User: The target is the DNA/RNA-binding protein Alba from Candidatus Bathyarchaeota archaeon.

Target sequence: MAESQAGEKPIEKPRPPIPPNTILIGKKPLMSYATAVMMHFHSGAKELTIKARGRAISRAVDVVEVVRRRFFAGKIDVKNVAIGTETVGGGEDVRNVSTIEIQLELKE

Starting nanobody, numbered sequentially: QVQLVESGGGLVRTGGSLRLSCAASGSTNKLLFFKWYRQAPGLQREWIATIFGERIRLYASSVEGRFTGSRENEETVYLYLNNLEPEDTAVYYCEVFDLLEEKEYWGQGTQVTVSS

In silico complex, binder last:
């Protein structure tokens, strides 16, 4: 499940660095993210985690499916999908946002 | 903008080898995603290999172990067809996807015929 609500603090403190092998999906065009995924595997990595929240979740799934089906002919496995909740905002504007993490592995 | 030039097809006996090449000219970048397909008479086009960068080499199970893809440089790839069998007879096509332009290009195809 989502991270614990440690005092429901706003996102004021620095977030941890993004782990290697991780791409955060935002508002860029779908193919921008798909290209980033392909460049990631081009660099020699065998694993990649796709993270997204809120409305970006649908785009994350689209990115994964385009890369798997159109470019890699099914040679990328979806090893795990985790869903959760993240609390965002501060003060009067605190809200919960759905999250997803999709773990990919390049097969030989 | 991108032009694909395929070559290397021909007639070969069972057990023989050929080298196909695909050269992509006119590209303004180095992020080209190469795929090889083939189409035997009366059948649907079949993906057989993917070549991207230094490390990504993927093969359909029907050709794995016999076909090997390699990259000469950013714009030219090869497909080595070894231990050929009559069932490998097909027109072989190169497809290039330019990741920055987000455009797909196809070659004209090159015929490979494997005789007994």

Every structure and outcome here is a computer prediction, with nothing measured in a lab.

The first design makes Tyr59Leu and Leu99Phe in the binder. Tyr59's backbone hydrogen-bonds to target Lys75, and Leu99 in CDR3 rests against target Thr35 and Met38. What happens?

Reply: It is expected to be a weaker binder, so the starting nanobody remains the template, the design that substitutions are made on. No reliable pose emerges. Phenylalanine may be too bulky beside the target helix, though either substitution could be responsible.

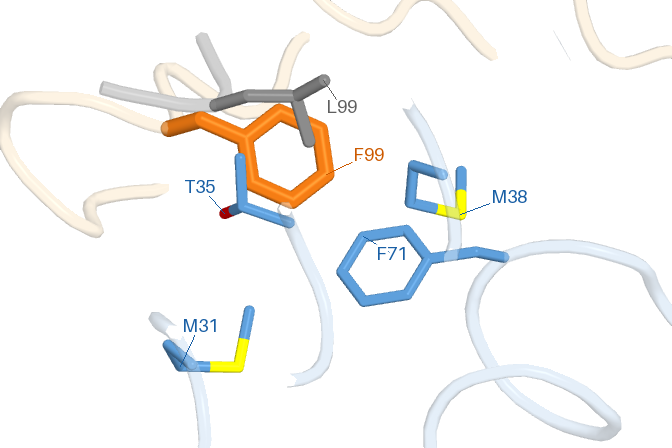
Leu99Phe near target Thr35 and Met38, with the old side chain gray, the new one orange and target residues blue. Dashes in these pictures mark polar contacts in a single prediction; only those that persist from model to model count as bonds in the text.

User: What about Leu31Lys and Gly53Phe? Leu31 in CDR1 contacts target Met39, and Gly53 in CDR2 grazes target His42.

Reply: A weaker binder is expected, and its placement is uncertain. Lysine's charge may suit the nonpolar methionine poorly, and a ring may crowd the space beside glycine.

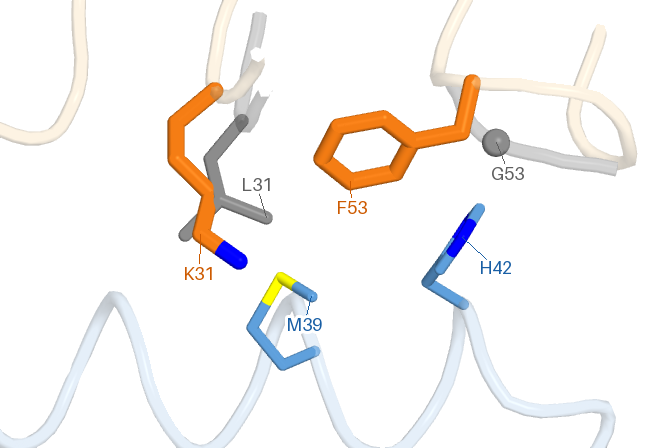
Gly53Phe and Leu31Lys beside target Met39 and His42.

User: And Leu58Asp with Leu99Ser? Leu58 in CDR2 lies against target Phe72 and Lys75, and Leu99 against target Thr35 and Met38.

Reply: This design is expected to be a much weaker binder, with no dependable pose. Two small polar side chains probably cannot cover the nonpolar surface that the leucines do.

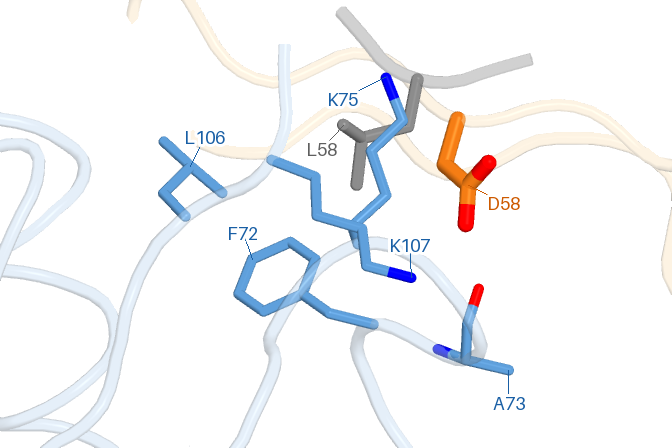
Leu58Asp near target Phe72 and Lys75.

User: Next come Phe52Gln, Arg55Lys and Phe97His. Phe52 touches target Met38 and His42, Arg55 target Ser43 and Gly44, and Phe97 target Met31 and Phe71.

Reply: The expectation is a much weaker binder. The new contacts are unresolved, but replacing two hydrophobic rings with polar groups seems costlier than exchanging one positive residue for another.

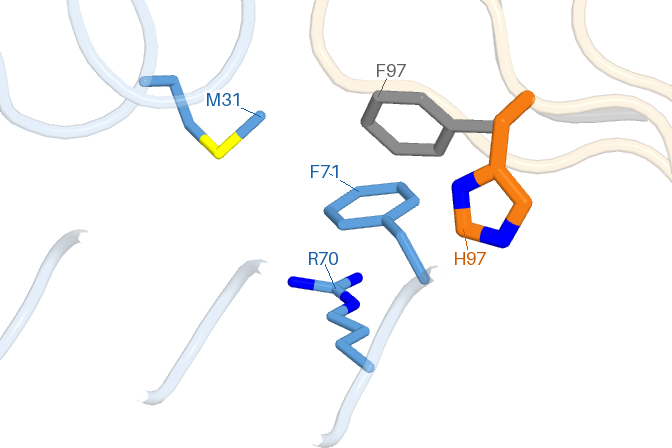
Phe97His overlaid on the template's pose, near target Met31, Arg70 and Phe71.

User: How do Arg55Gln and Tyr59Asp fare? In CDR2, Arg55 meets target Ser43 and Gly44, while Tyr59's backbone bonds to target Lys75.

Reply: Together they are expected to give a weaker binder, which cannot be placed with confidence. A backbone bond does not require tyrosine, so the cause is unclear; the loop's more negative charge may contribute.

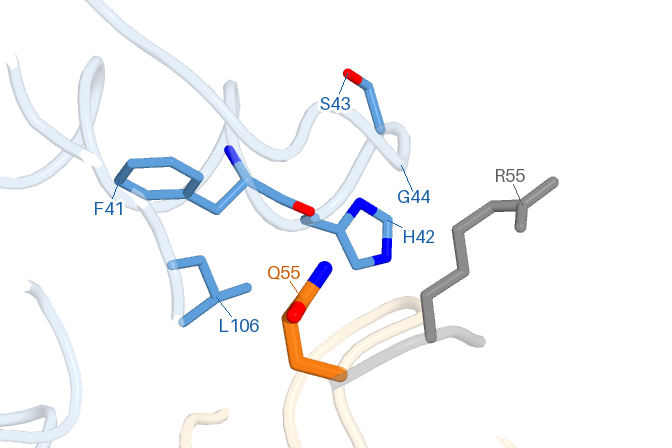
Arg55Gln overlaid on the template's pose, near target Ser43 and Gly44.

User: What of Gly53Ala, Glu54Phe and Glu102Tyr? Gly53 and Glu54 only brush target His42, and Glu102 in CDR3 contacts target Met31.

Reply: The design is expected to be a weaker binder. All three side chains grow, but without a trustworthy pose, crowding is only a guess.

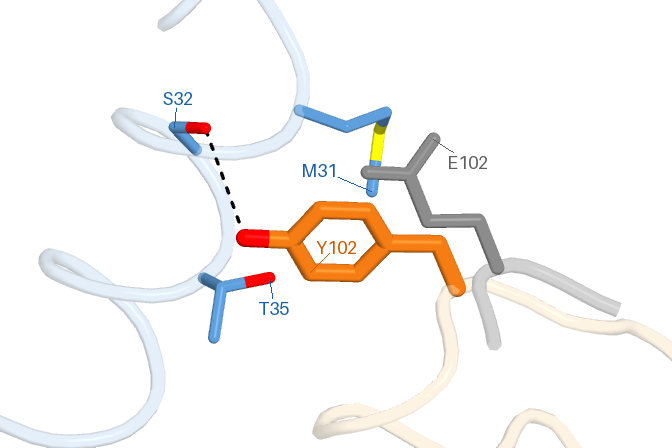
Glu102Tyr near target Met31, Ser32 and Thr35.

User: Now Leu32Tyr and Phe33Met, in CDR1. Leu32 has no consistent target contact, while Phe33 sits against target Met38, Phe71 and Phe72.

Reply: This one is expected to be a stronger binder and becomes the template. Tyr32 also lacks a steady contact, and Met33 keeps target Phe71 and Phe72. Elsewhere, binder Leu31 gains target His42, Lys35 gains target Phe71, and Phe52 gains target Phe72. Flexible methionine may let its neighbors settle closer, although Tyr32 could help indirectly.

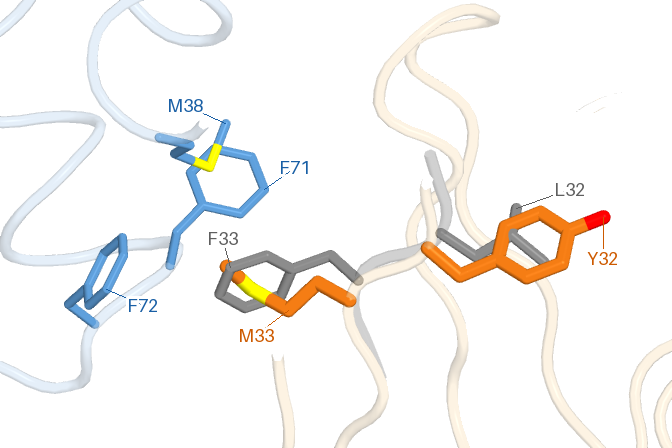
Phe33Met and Leu32Tyr with target Met38, Phe71 and Phe72.

User: On that template, what do Leu99Ile and Glu104Trp do? Leu99 touches target Thr35 and Met38, and Glu104 just reaches target Arg70.

Reply: They are expected to make a much weaker binder, with no settled pose. Glu104 forms a salt bridge with target Arg70 in the starting design, so trading its charge for a large ring is a plausible cause.

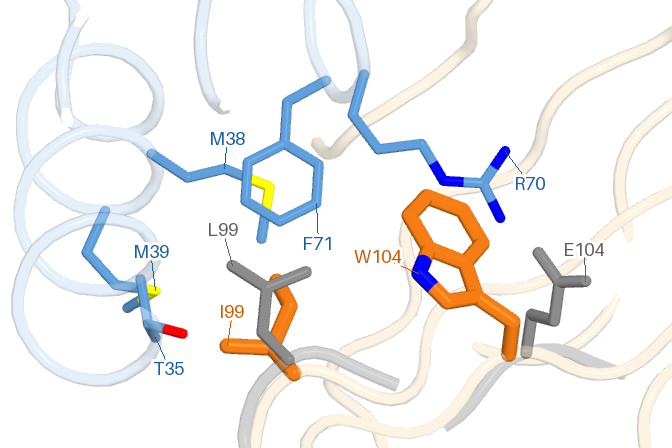
Leu99Ile and Glu104Trp near target Thr35, Met38 and Arg70.

User: And Arg55Lys with Tyr59Asn? Arg55 now only skims target Gly44, as Tyr59 does target Lys75.

Reply: A much weaker binder is expected, and its position is unresolved. Such light contacts do not explain so large a loss.

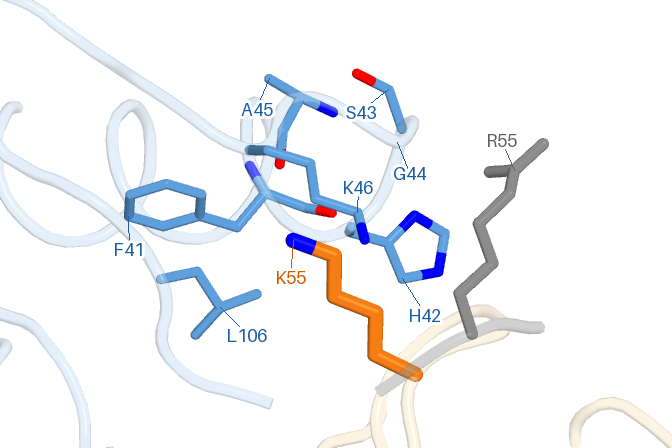
Arg55Lys overlaid on the template's pose, near target Ser43 and Gly44.

User: Consider Ile56His, Leu58Glu and Tyr59Gln. Ile56 nestles against target Phe41, Phe72 and Leu106, Leu58 contacts target Phe72 and Lys75, and Tyr59 grazes that lysine.

Reply: The result is expected to be a much weaker binder. No clear pose forms, possibly because this stretch of CDR2 now offers polar and charged groups to a hydrophobic patch.

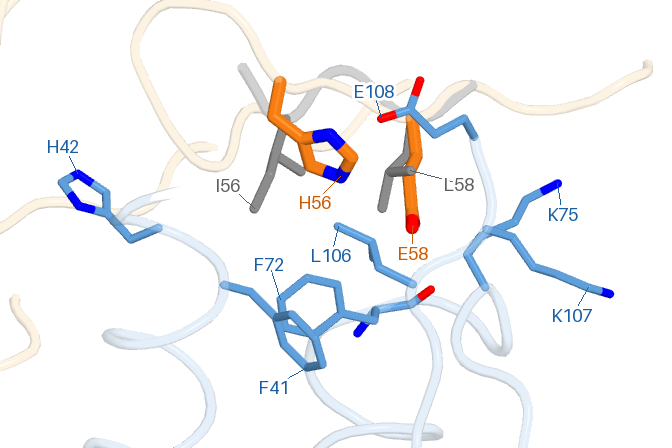
Ile56His and Leu58Glu overlaid on the template's pose, near target Phe41, Phe72, Lys75 and Leu106.

User: What about Leu58Gly, Phe97Met and Glu102Asp? Leu58 meets target Phe72 and Lys75, Phe97 target Met31, Met38 and Phe71, and Glu102 target Met31.

Reply: The prediction is a much weaker binder, without a reliable arrangement. Removing one side chain, losing a ring and shortening another probably sacrifices packing, though their shares cannot be separated.

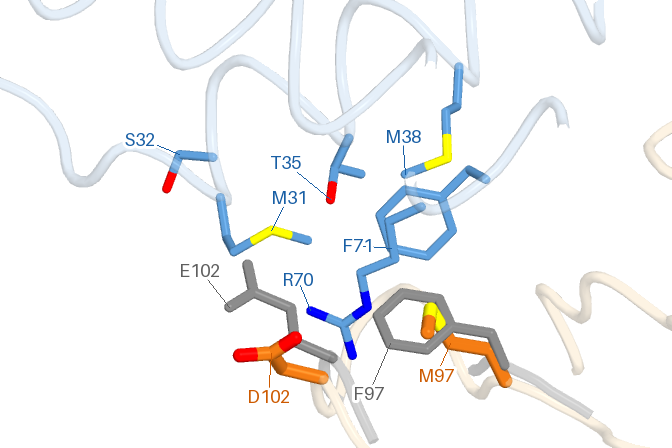
Phe97Met and Glu102Asp overlaid on the template's pose, near target Met31, Met38 and Phe71.

User: Next are Phe52Val, Arg55Asn and Ile56Leu. Phe52 lies against target Met38, His42 and Phe72, Arg55 brushes target Gly44, and Ile56 touches target Phe41, Phe72 and Leu106.

Reply: This design is expected to be a much weaker binder, and its contacts are uncertain. Positions 52 and 56 stay hydrophobic, so size and shape may matter too, as may the loss of arginine.

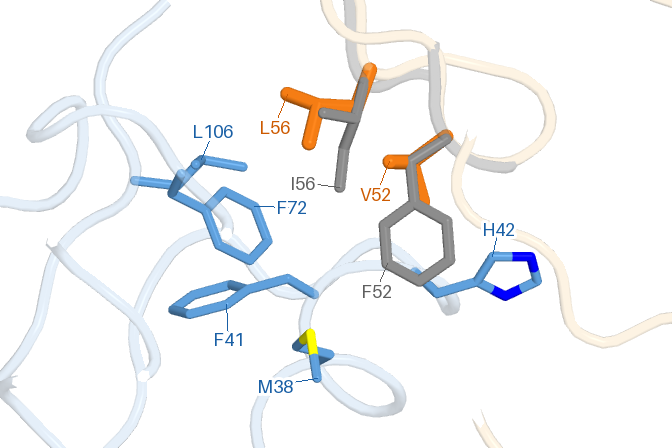
Ile56Leu and Phe52Val overlaid on the template's pose, near target Met38, Phe41 and Phe72.

User: How about Met33Phe, Lys35Leu and Leu58Asp? Met33 contacts target Phe71 and Phe72. Lys35 hydrogen-bonds to target Arg70's backbone and touches target Phe71, and Leu58 meets target Phe72 and Lys75.

Reply: A much weaker binder is expected, with no convincing pose. Leucine cannot supply lysine's hydrogen bond, and aspartate would put charge beside an aromatic ring. Restoring Phe33 may also undo part of the earlier gain.

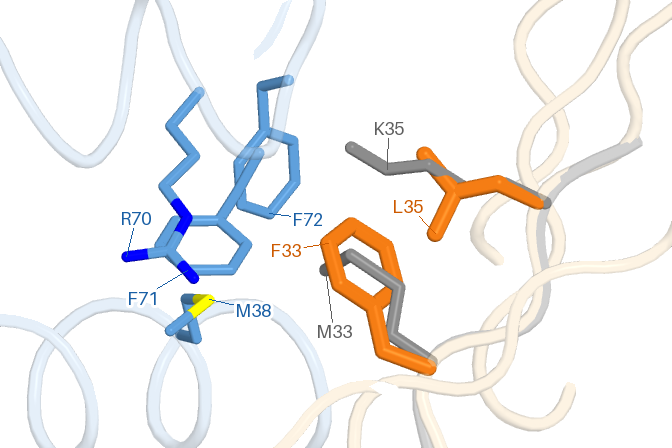
Met33Phe and Lys35Leu overlaid on the template's pose, near target Arg70, Phe71 and Phe72.

User: And Leu31His, Gly53Leu and Leu99Thr? Leu31 rests on target Met39 and His42, Gly53 skims that histidine, and Leu99 touches target Thr35 and Met38.

Reply: These are expected to yield a much weaker binder. Its placement is doubtful, but both leucines give way to more polar residues, which may match the helix's methionines poorly.

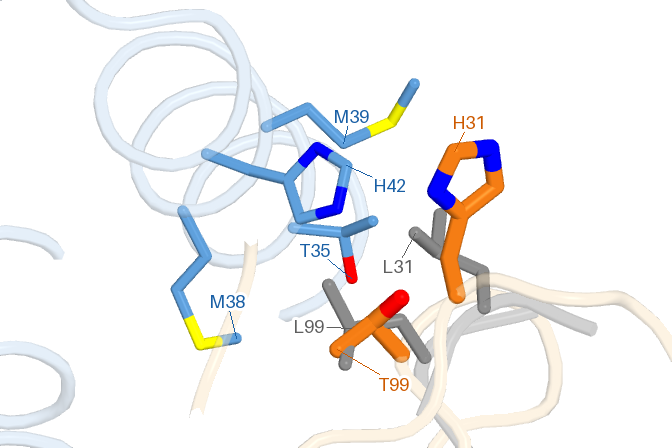
Leu99Thr and Leu31His overlaid on the template's pose, near target Thr35, Met38, Met39 and His42.

User: What follows from Phe52Tyr, Gly53Leu and Leu99Ile? Phe52 contacts target Met38, His42 and Phe72, Gly53 grazes target His42, and Leu99 meets target Thr35 and Met38.

Reply: It is expected to be a much weaker binder, lacking a dependable pose. Tyrosine's hydroxyl may be hard to bury, or CDR2 may need glycine's small size and flexibility.

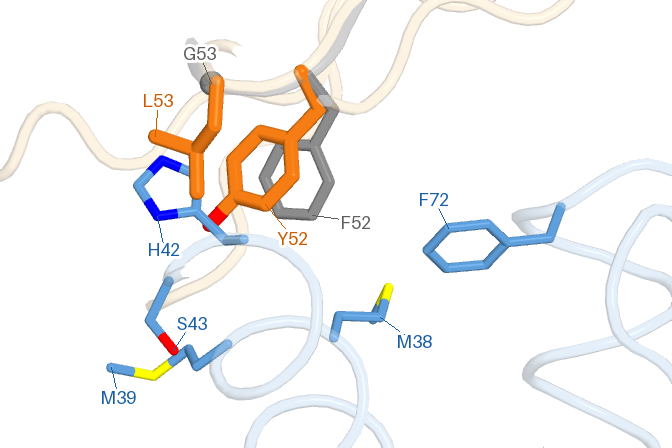
Phe52Tyr and Gly53Leu overlaid on the template's pose, near target Met38, His42 and Phe72.

User: Now Leu31Phe and Glu102His. Binder Leu31 touches target Met39 and His42, and Glu102 touches target Met31.

Reply: A stronger binder is expected, and both substitutions enter the template. Phe31 keeps the same partners. His102 retains target Met31 and adds a hydrogen bond to target Thr35, while binder Leu99 loses target Met38. The new bond may account for the gain, though the ring at 31 could contribute.

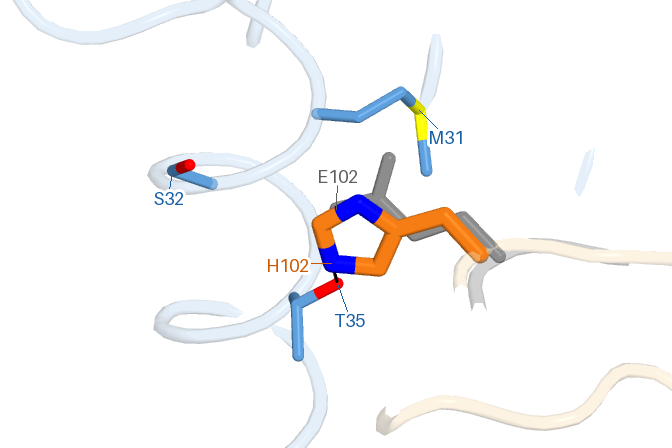
Glu102His near target Met31, Ser32 and Thr35.

User: What about Phe31Met, Thr50Leu and Leu99Ile? Phe31 lies against target Met39 and His42, Thr50 in CDR2 just reaches target Phe71, and Leu99 contacts target Thr35.

Reply: This design is expected to be a much stronger binder and becomes the template. Binder Met31 keeps target His42, and Leu50 packs against target Phe72. Ile99 contacts target Met38, and its backbone hydrogen-bonds to target Thr35. Binder Met33 gains target Met38, while Ile56 and Leu58 lose target Phe72.

Leucine may cover that ring better, but no substitution is isolated. Ile99 also appears in two designs predicted to be much weaker, suggesting that its companions cause those losses or that its effect depends on context.

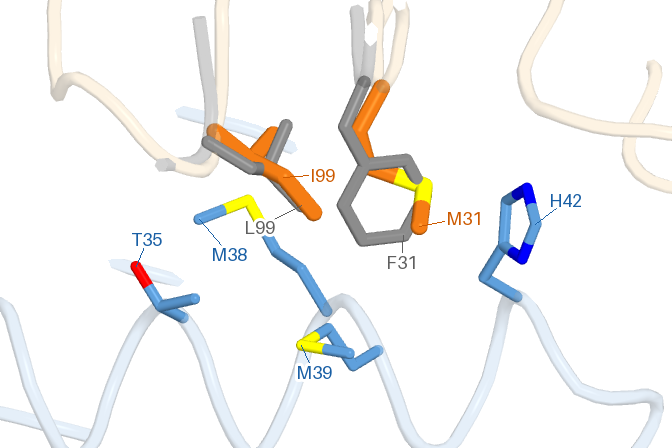
Leu99Ile and Phe31Met near target Thr35, Met38, Met39 and His42.

User: And Met31Thr, Gly53Ser and Phe97Gln? Binder Met31 contacts target His42, which Gly53 brushes, and Phe97 sits against target Met31 and Phe71.

Reply: The expectation is a much weaker binder, with no reliable placement. Lost hydrophobic packing is a likely reason, consistent with the other designs that replace Phe97.

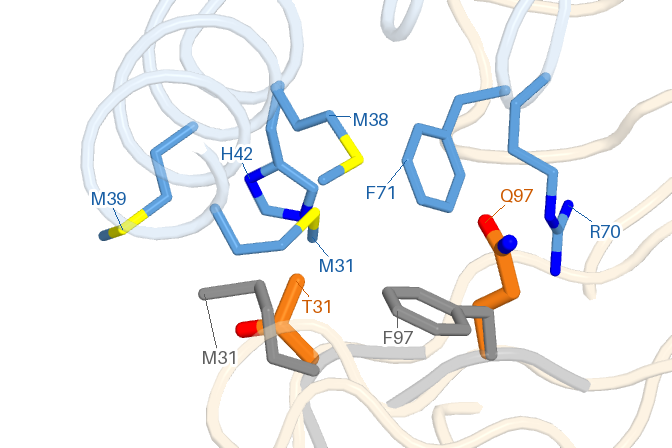
Phe97Gln and Met31Thr overlaid on the template's pose, near target Met31, His42 and Phe71.

User: How do Met33Val and Leu100Ile fare? Met33 touches target Met38, Phe71 and Phe72, while Leu100 in CDR3 skims target Thr35 and Met39.

Reply: They are expected to give a much weaker binder, so the template stands. Val33 only grazes target Met38 and Phe71, as Ile100 does target Thr35. Binder Ile99 gains packing against that threonine, but Lys35 loses both its packing against target Phe71 and its bond to that residue's backbone. Valine is probably too short to fill methionine's space, although Ile100 may share the blame.

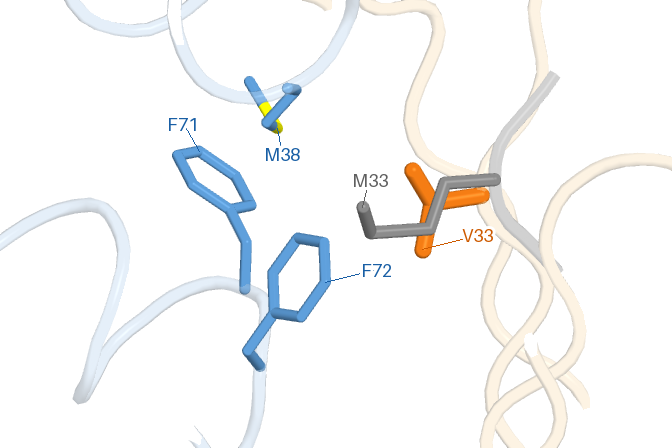
Met33Val near target Met38, Phe71 and Phe72.

User: Which design comes out best overall, and what does this target want?

Reply: The best carries Leu31Met, Leu32Tyr, Phe33Met, Thr50Leu, Leu99Ile and Glu102His. It is expected to be a much stronger binder than the starting nanobody, and its interface is predicted with confidence.

Final sequence: QVQLVESGGGLVRTGGSLRLSCAASGSTNKMYMFKWYRQAPGLQREWIALIFGERIRLYASSVEGRFTGSRENEETVYLYLNNLEPEDTAVYYCEVFDILEHKEYWGQGTQVTVSS

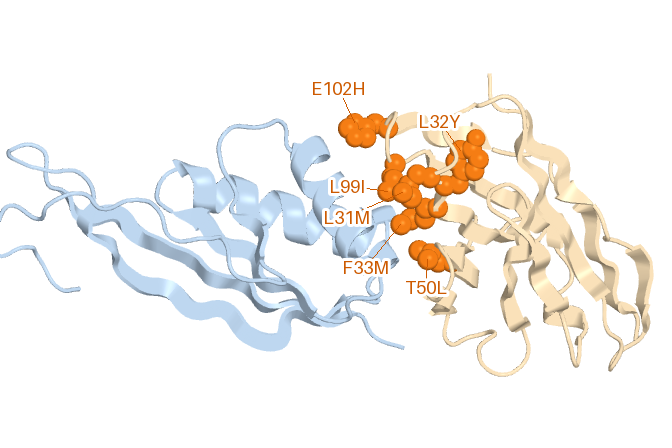
The final complex, with the target pale blue, the binder pale orange and side chains that differ from the start as orange spheres.

The predictions favor well-fitted hydrophobic cover for target Met38, Phe71 and Phe72, supplied by flexible methionine at binder position 33, leucine at 50, isoleucine at 99 and phenylalanines at 52 and 97. Around this core, binder Met31 meets target His42, Ile56 covers target Phe41 and Leu106, and Leu58 and framework Trp47 lie against target Lys75.

They also favor specific polar partners. Binder Lys35 bonds to the backbone of target Arg70 and Phe71, while Glu95 and Glu104 form salt bridges with that arginine, perhaps offsetting the lysine's nearby positive charge. Binder His102 and the Ile99 backbone bond to target Thr35, and the Tyr59 backbone to target Lys75.

They disfavor designs that make the hydrophobic contacts polar, shorten position 33 to valine, or replace binder Gly53, Arg55 or Tyr59. Because every design changes several residues together, each of these single-position preferences remains an inference.